Side-chain substitutions in a minibinder against ribosomal protein uL10

The target was uL10, a protein of the large ribosomal subunit, from Candidatus Wolfebacteria. Its binding site was a largely helical, nonpolar surface with arginines along its edge and an acidic patch at one end.

Target sequence: MKSKKQKSKELTDTRGLFEKAKSLVFVNFSKTPVAKVAELKAGLRNEGGAYKVMKKRLYNILFKEKNLSVDMSQFDNQFAAIFSDKDISNPAGAAFRFAKSLEKDGSDFSLLGGADMETGVVYSAQDISRIGNLPSREILLAQLAGMLNTPMKLLAYTLSEIGKNKS

Starting binder, 69 residues: HDEDEDESERRRRRGRPRELELLVEIHELIQKLRERLEENGGEFDEETAEDIMELARLFFELQEVEASQ

Predicted complex (target, then binder):
């Protein structure tokens, strides 16, 4: 149980993270091996991020200060925030890959949502998972270009089939 | 609001959530198309043609959003 002075210092320190962060991702760390969490924390520090466990009540104070409408009623008590100085896609990708690496460990690690601190946009658990699953922008645009540059033969076949159905 | 504010910065902030949404939709549609073509042995059907046209529409919207940033 933390003292009043320790709670005040924790809030002040976490407020500093909120002021610097461009994005947040919330995760459930239930049944996650401590060694794996340590790896995640170290990787995040190398990329301008931080991993912080704190009670819902303290996060609610900070969300209200930033006018963020984060619904924490669905969060388990074993949750943490990933702070990042990058766009939401970066910490979402890090959390998504970490969650995938744990599928063999019986962990309940999961993505709970996130927030873009610059726009005030709040993301659901589904949204963060979908964003975290994105490939790099370069890979995605190459895949897109490949699909849109369907060979002329294939496009002509498509138009021909559509025309036959217009009787 | 103040018309003298940096319009370029405000446009970037408004467009970022939509840009991410479009990237997610594009990615998922590409995966859907890849899976269907794999299952169909590469056969091209009406549903695949409709999805490719939707992919093109999403790409043009992405270009518009990015151009406005």
């Amino acid at each position: 149980m933390k003292s009043k002075k320790q709670k005040s210092k924790e809030l002040t320190d976490t407020r500093g993270l909120f002021e610097k962060a461009k994005s947040l991702v919330f995760v459930n760390f239930s049944k996650t091996p401590v060694a794996k969490v340590a790896e995640l924390k170290a990787g995040l520090r190398n990329e301008g991020g931080a991993y912080k466990v704190m009670k819902k009540r303290l996060y609610n104070i900070l969300f209200k200060e930033k006018n963020l409408s984060v619904d924490m009623s669905q969060f388990d008590n074993q949750f943490a925030a990933i702070f990042s100085d990058k766009d939401i896609s970066n910490p979402a990708g890090a959390a998504f890959r970490f969650a995938k690496s744990l599928e063999k460990d019986g962990s309940d690690f999961s993505l709970l949502g996130g927030a873009d601190m610059e726009t005030g946009v709040v993301y659901s658990a589904q949204d963060i998972s979908r964003i975290g699953n994105l490939p790099s922008r370069e890979i995605l645009l190459a895949q897109l270009a490949g699909m849109l540059n369907t060979p002329m033969k294939l496009l002509a076949y498509t138009l021909s089939e559509i025309g036959k159905n217009k009787s | 609001h103040d018309e003298d504010e940096d319009e370029s910065e405000r446009r970037r902030r408004r467009g970022r959530p939509r840009e991410l949404e479009l990237l997610v939709e594009i990615h998922e549609l590409i995966q859907k198309l890849r899976e269907r073509l794999e299952e169909n042995g590469g056969e091209f059907d009406e549903e695949t043609a409709e999805d490719i046209m939707e992919l093109a529409r999403l790409f043009f919207e992405l270009q518009e959003v990015e151009a406005s940033q």

Every structure and binding effect described here was computed rather than measured. Substitutions always refer to the binder, and all residues numbered above 69 belong to the target.

In the starting design, helix 1 laid L23, V24, I26, H27, I30 and L33 along the target from R130 to M147, while R16, E19 and E28 formed salt bridges. The loop residue F44 touched target L154 and Y157, and helix 2 placed L55 and F59 against L144 and L148. Each candidate was made from the parent, the best design up to that point.

Candidate 1, P17Y/V24E/A49N, received an unfavorable binding prediction. V24 had nestled against target R130, I131 and L134. Glutamate lost I131 and paired with R130, which gave up its bridge to binder E28, so one ion pair apparently just replaced another. In the shifted pose, Y17 hydrogen-bonded to target D127, but N49 lost alanine's contact with T158.

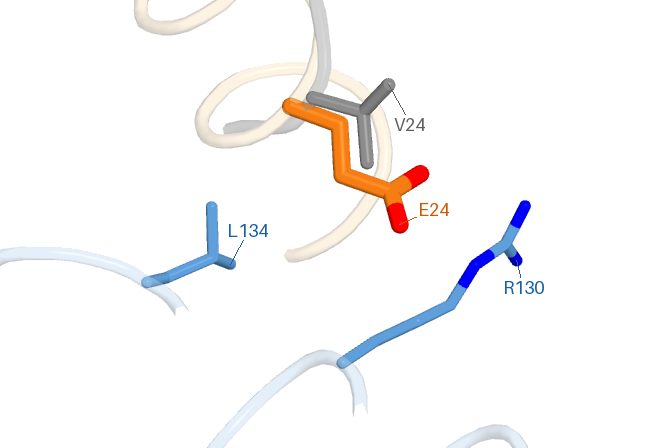
V24E near target R130 and L134 (blue), with the old side chain gray, the new one orange and the old binder laid onto the new pose. Dashes in these pictures mark polar contacts in a single prediction; the text follows the consensus of the predictions, so the two can differ.

Candidate 2, L20F/F44Q/E66R, was predicted to perform far worse than the parent. No reliable complex emerged, so only the old contacts offered clues. Glutamine removed the ring lying against target L154 and Y157, and E66R turned the partner of target R137 into a potentially repulsive like charge.

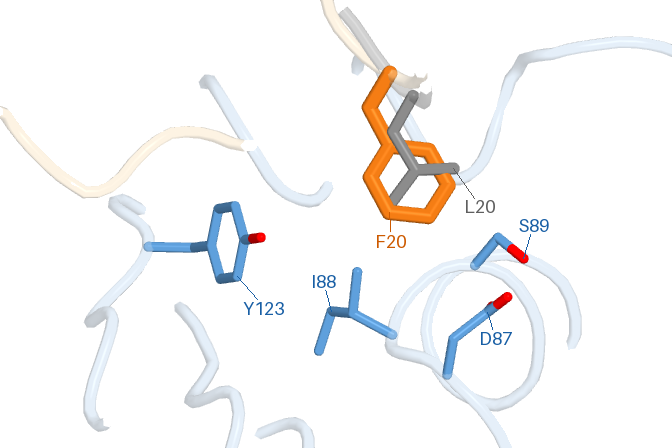
L20F with target D87, I88, S89 and Y123.

Candidate 3, V24E/L55I/F59A, was modelled as a much poorer binder and could not be placed with confidence. It altered nonpolar contacts on both helices, near target I131 and L144, and the damage could not be assigned to any one substitution.

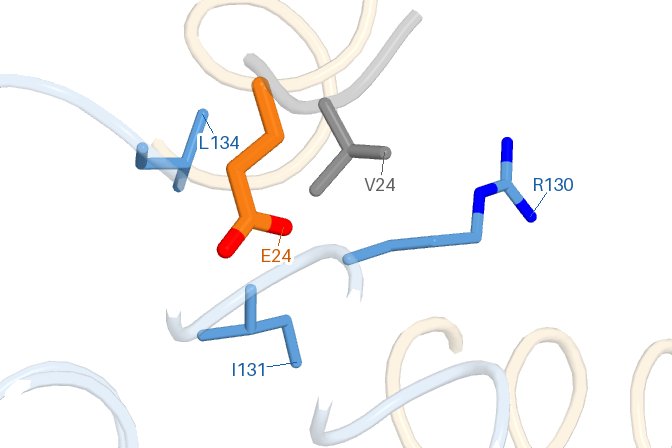
V24E laid onto the earlier pose, beside target R130, I131 and L134.

With R13L/I30L/F44N, candidate 4, affinity was expected to rise. In helix 1, L13 settled against target E118 and T119, which arginine had only grazed. L30 kept L144 and M147 but lost Q143, and binder L37 gained M147. N44 gave up the loop's contacts, a loss the combination evidently could absorb. All three substitutions passed into the new parent.

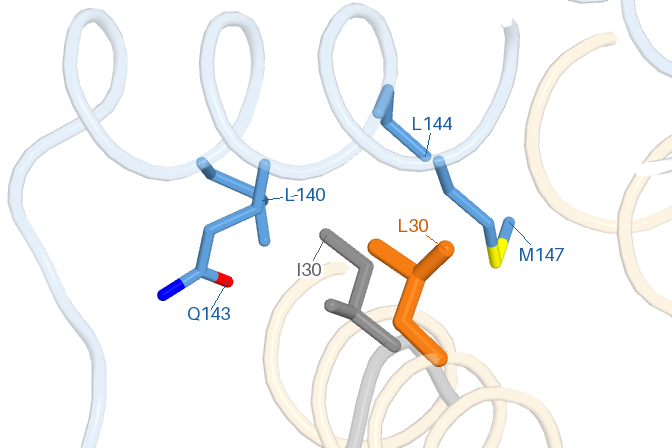
I30L with target L140, Q143, L144 and M147.

For candidate 5, R16K/L20Q/H27Y, the computed verdict was unfavorable. K16 extended the salt bridging from target D87 to D116 and E118, and Q20 retained I131. Y27 covered much the same patch as histidine but lost its hydrogen bond to the backbone of N133, while binder L23 left L134. These mixed changes did not clearly explain the decline.

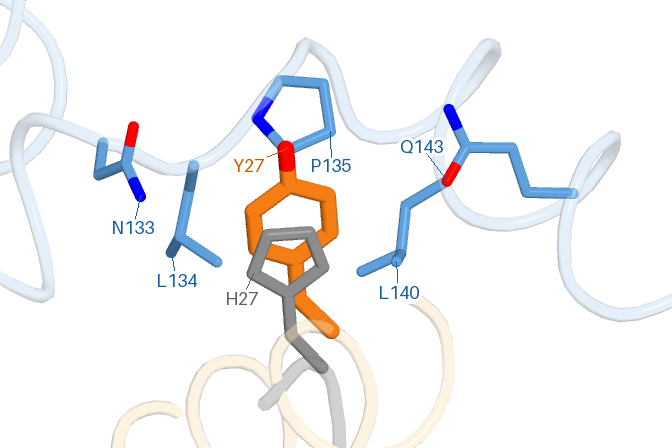
H27Y with target N133, L134, P135 and L140.

Candidate 6, L20M/V24E/L55F, fared far worse than the parent in the prediction and had no dependable binding mode. Phenylalanine may have crowded the spot where L55 met target L144. V24E had now appeared in three unfavorable combinations, suggesting that a charge suited valine's largely nonpolar niche poorly, although it was never tested alone.

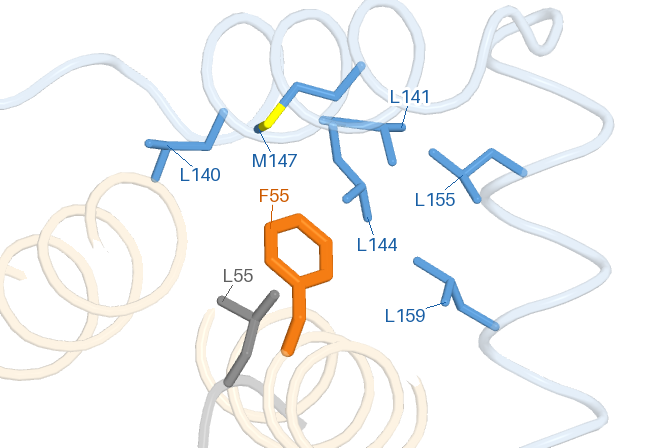
L55F among target L140, L141, L144, M147, L155 and L159.

Candidate 7, L13V/L20I/I52L, was predicted to be a weaker binder. The shorter valine lost leucine's hold on target E118 and T119. I20 preserved the I131 contact and L52, in helix 2, added one with L148, leaving the reduced reach at position 13 as a plausible cause.

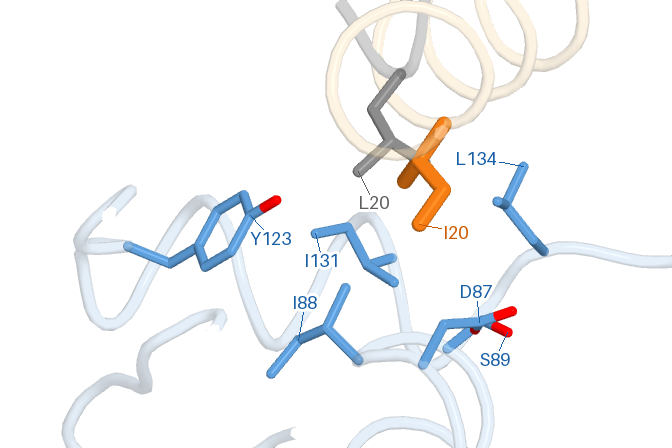
L20I near target I88, Y123, I131 and L134.

With E19D/E28D/F59L, candidate 8, computed affinity fell sharply and the binder's placement became uncertain. Both aspartates kept their charge but were one methylene shorter, perhaps too short to reach target R137 from position 19 or R130 from position 28. Leucine also replaced a ring that had touched target L144, L159 and I162.

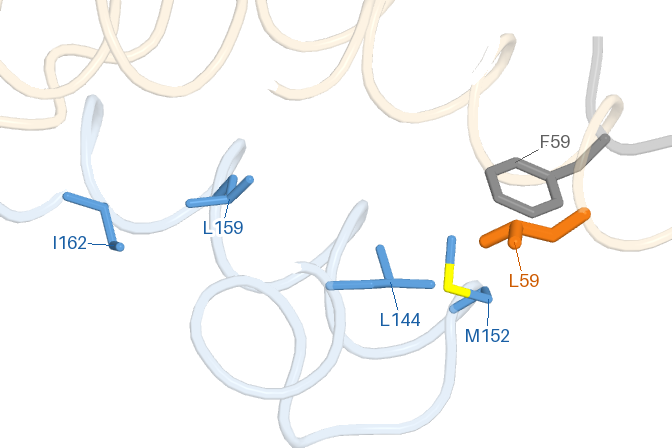
F59L with target L144, M152, L159 and I162.

The prediction for candidate 9, H27Y/E28W/A56H, was unfavorable. Tryptophan abolished the salt bridge to target R130 and found no lasting contact in exchange. Y27 again lacked the backbone hydrogen bond, while H56 reached L148. The binder shifted, and its R16 separated from target D87, so lost charge pairing may have outweighed the added packing.

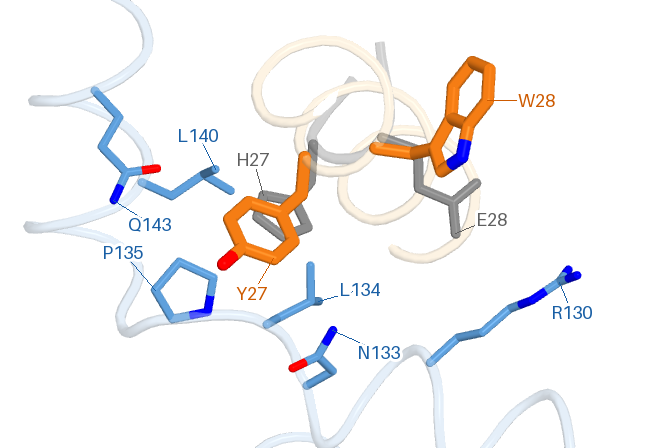
H27Y and E28W with target R130, N133, L134, P135 and L140.

Candidate 10, L20R/L33Y/I52L, was computed to perform worse than the parent. R20 kept leucine's contact with target I131, formed salt bridges to D87 and D116, and hydrogen-bonded to Y123. Y33 stayed on M147, but the pose moved and binder L37 lost that methionine. Partly burying a charge strips it of water, a cost the new bonds may not have repaid.

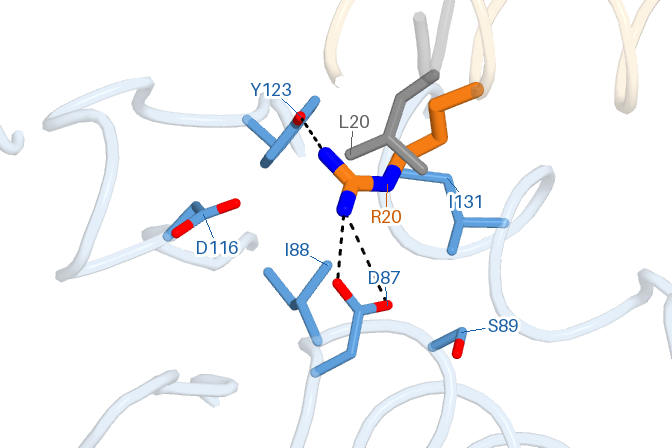
L20R with target D87, I88, D116, Y123 and I131.

Candidate 11, R16K/H27Y/F59A, was modelled as a better binder and became the parent. Position 16 traded its bridge to target D87 for one to D127 and also touched Y123. Y27 lay across N133, L134, P135 and L140, and A59 retained only L144. In the shifted pose, binder L23, I26 and L55 gained target L140, L144 and M147, respectively. Candidate 5 had carried the same first two substitutions on the same parent, with L20Q in place of F59A. Removing the bulky ring may thus have let the helices settle differently, although the comparison did not isolate it.

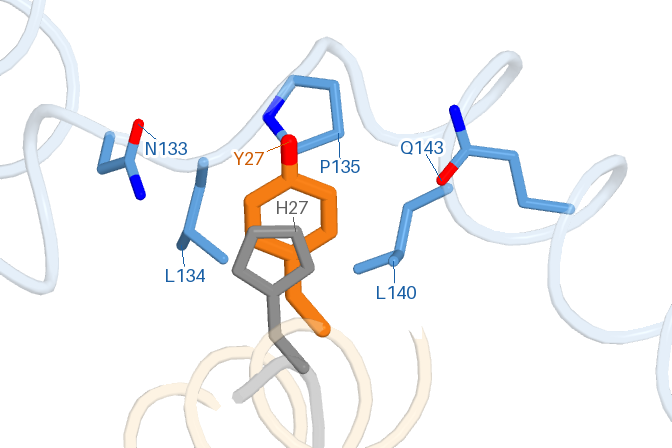
H27Y beside target N133, L134, P135, L140 and Q143.

With E7P/L20Q/L23Y, candidate 12, affinity was expected to fall. Position 7 remained out of contact, and Q20 kept target I131. Y23 preserved leucine's contacts and hydrogen-bonded to target R137, but binder E19 lost its salt bridge to that arginine. Tyrosine may have displaced a more useful partner.

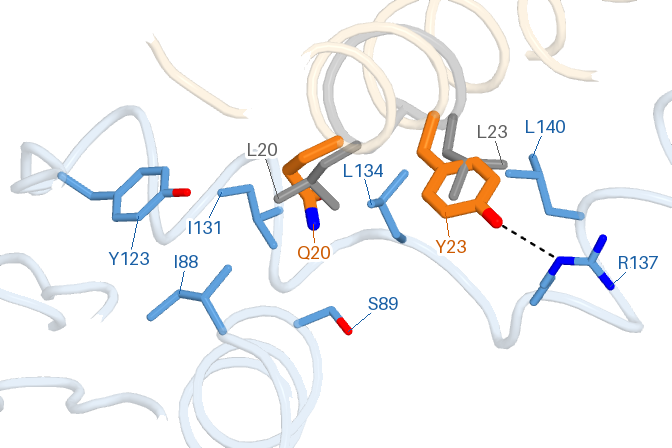
L20Q and L23Y with target I131, L134, R137 and L140.

For candidate 13, Y27L/R34Y/T48I, the computed verdict was strongly unfavorable, with no trustworthy arrangement of the two chains. R34 and T48 had only skimmed the target, whereas Y27 had spread over the patch around P135. Loss of that broad, flat ring was the likeliest explanation.

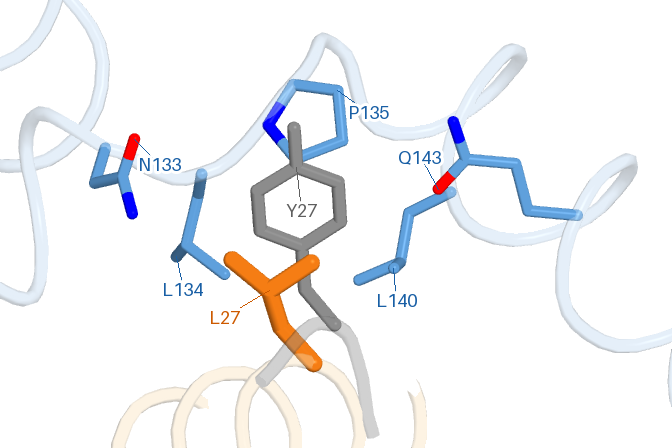
Y27L with target N133, L134, P135 and L140.

Candidate 14, E19D/L23Y/E28F, fell far below the parent in predicted binding, and its position on the target was unresolved. E19 and E28 had paired with target R137 and R130. Shortening one acid and replacing the other with a hydrocarbon ring plausibly undermined both anchors.

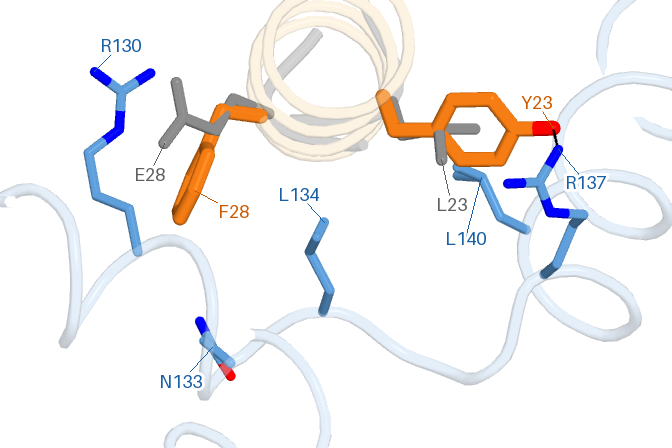
L23Y and E28F with target R130, L134, R137 and L140.

Candidate 15, L20Q/L30I/N44P, was predicted to be a stronger binder and became the parent. Proline restored the loop contacts with target L154 and Y157 that asparagine had lacked, and its nonpolar ring may also have stiffened the loop. I30, the original residue, touched Q143 and L144 but lost M147, and Q20 kept I131. Nearby, binder L13 gained E118 and T119, and K16 gained a bridge to D116. The credit belonged to the combination.

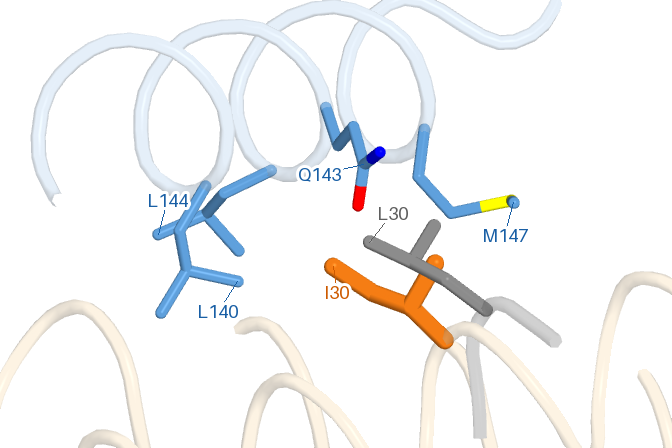
L30I with target L140, Q143, L144 and M147.

With L13R/L23Y/R34K, candidate 16, modelled affinity declined. R13 lost leucine's contacts with target E118 and T119, and position 34 moved from Q143 to M147. Y23 again hydrogen-bonded to R137 while the salt bridge from binder E19 disappeared, supporting the idea that the two competed.

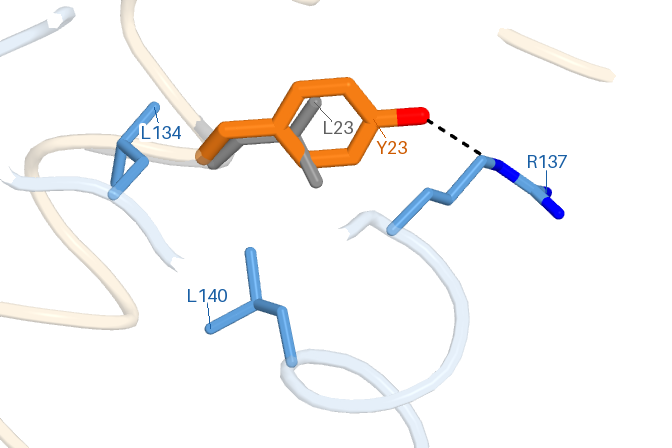
L23Y with target L134, R137 and L140.

The binding prediction for candidate 17, D4G/R14L/R36H, was about neutral, and the parent was retained. None of these helix 1 positions engaged the target consistently before or after, which probably explained their tolerance.

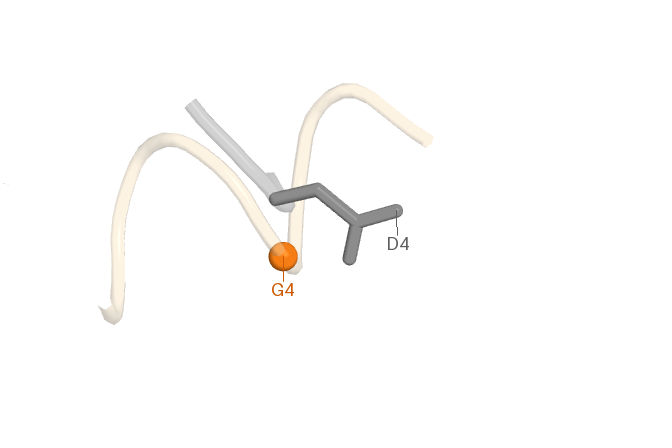
D4G, with no target residue close enough to be drawn.

Candidate 18, L13K/K16E/A56E, was predicted to perform worse than the parent. K16 had bridged target D87, D116 and E118, whereas glutamate lost those pairings and put a negative charge beside D116. K13 kept only T119. In helix 2, E56 gained a salt bridge to target K153, apparently too little to compensate.

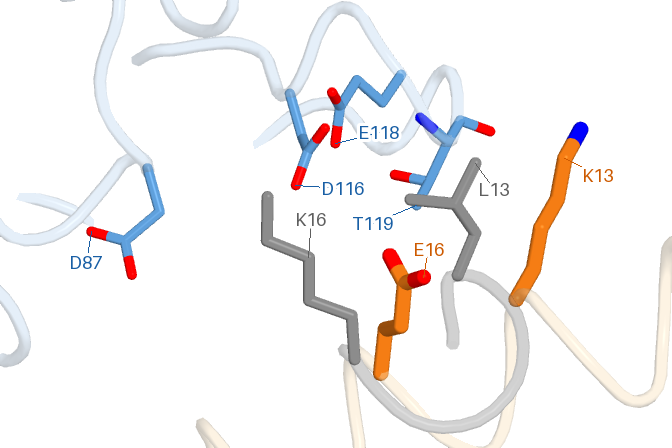
K16E and L13K with target D87, D116, E118 and T119.

Candidate 15 was the best design overall, with a confidently modelled interface and far better predicted binding than the start. Its net substitutions were R13L/R16K/L20Q/H27Y/F44P/F59A.

Final sequence: HDEDEDESERRRLRGKPREQELLVEIYELIQKLRERLEENGGEPDEETAEDIMELARLAFELQEVEASQ

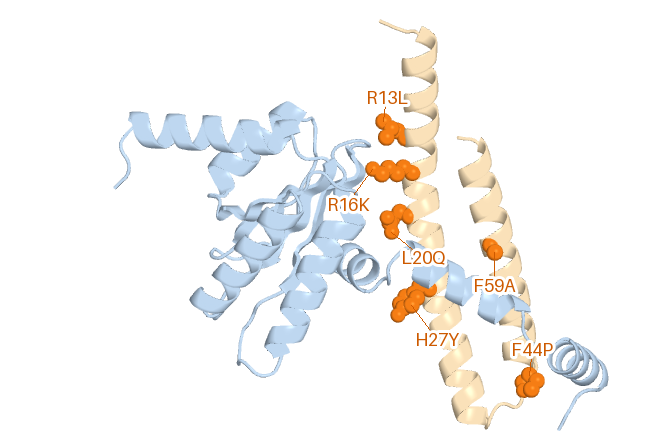
The final complex, with the target pale blue, the binder pale orange and the side chains that differ from the start as orange spheres.

Taken together, the predictions favored a nonpolar face on helix 1, with aliphatic L23, V24, I26, I30 and L33 and an aromatic ring at position 27 covering the target from I131 to M147. On helix 2, L55 supported that face, and alanine sufficed at position 59 alongside K16 and Y27. Leucine at position 13 and proline at position 44 extended the interface at either end, while position 20 accommodated leucine or glutamine against target I131.

Around this core, the predictions favored complementary charges: a positive residue at position 16 for target D87, D116 and E118, and glutamates at position 28 for R130 and positions 19 and 66 for R137. They disfavored combinations that shortened, removed or reversed these charged side chains, or that placed glutamate at 24, tyrosine at 23 or leucine at 27. Because substitutions always came in groups, each preference remained an inference, but new contacts repeatedly failed to improve predicted binding when established ones were lost to make them.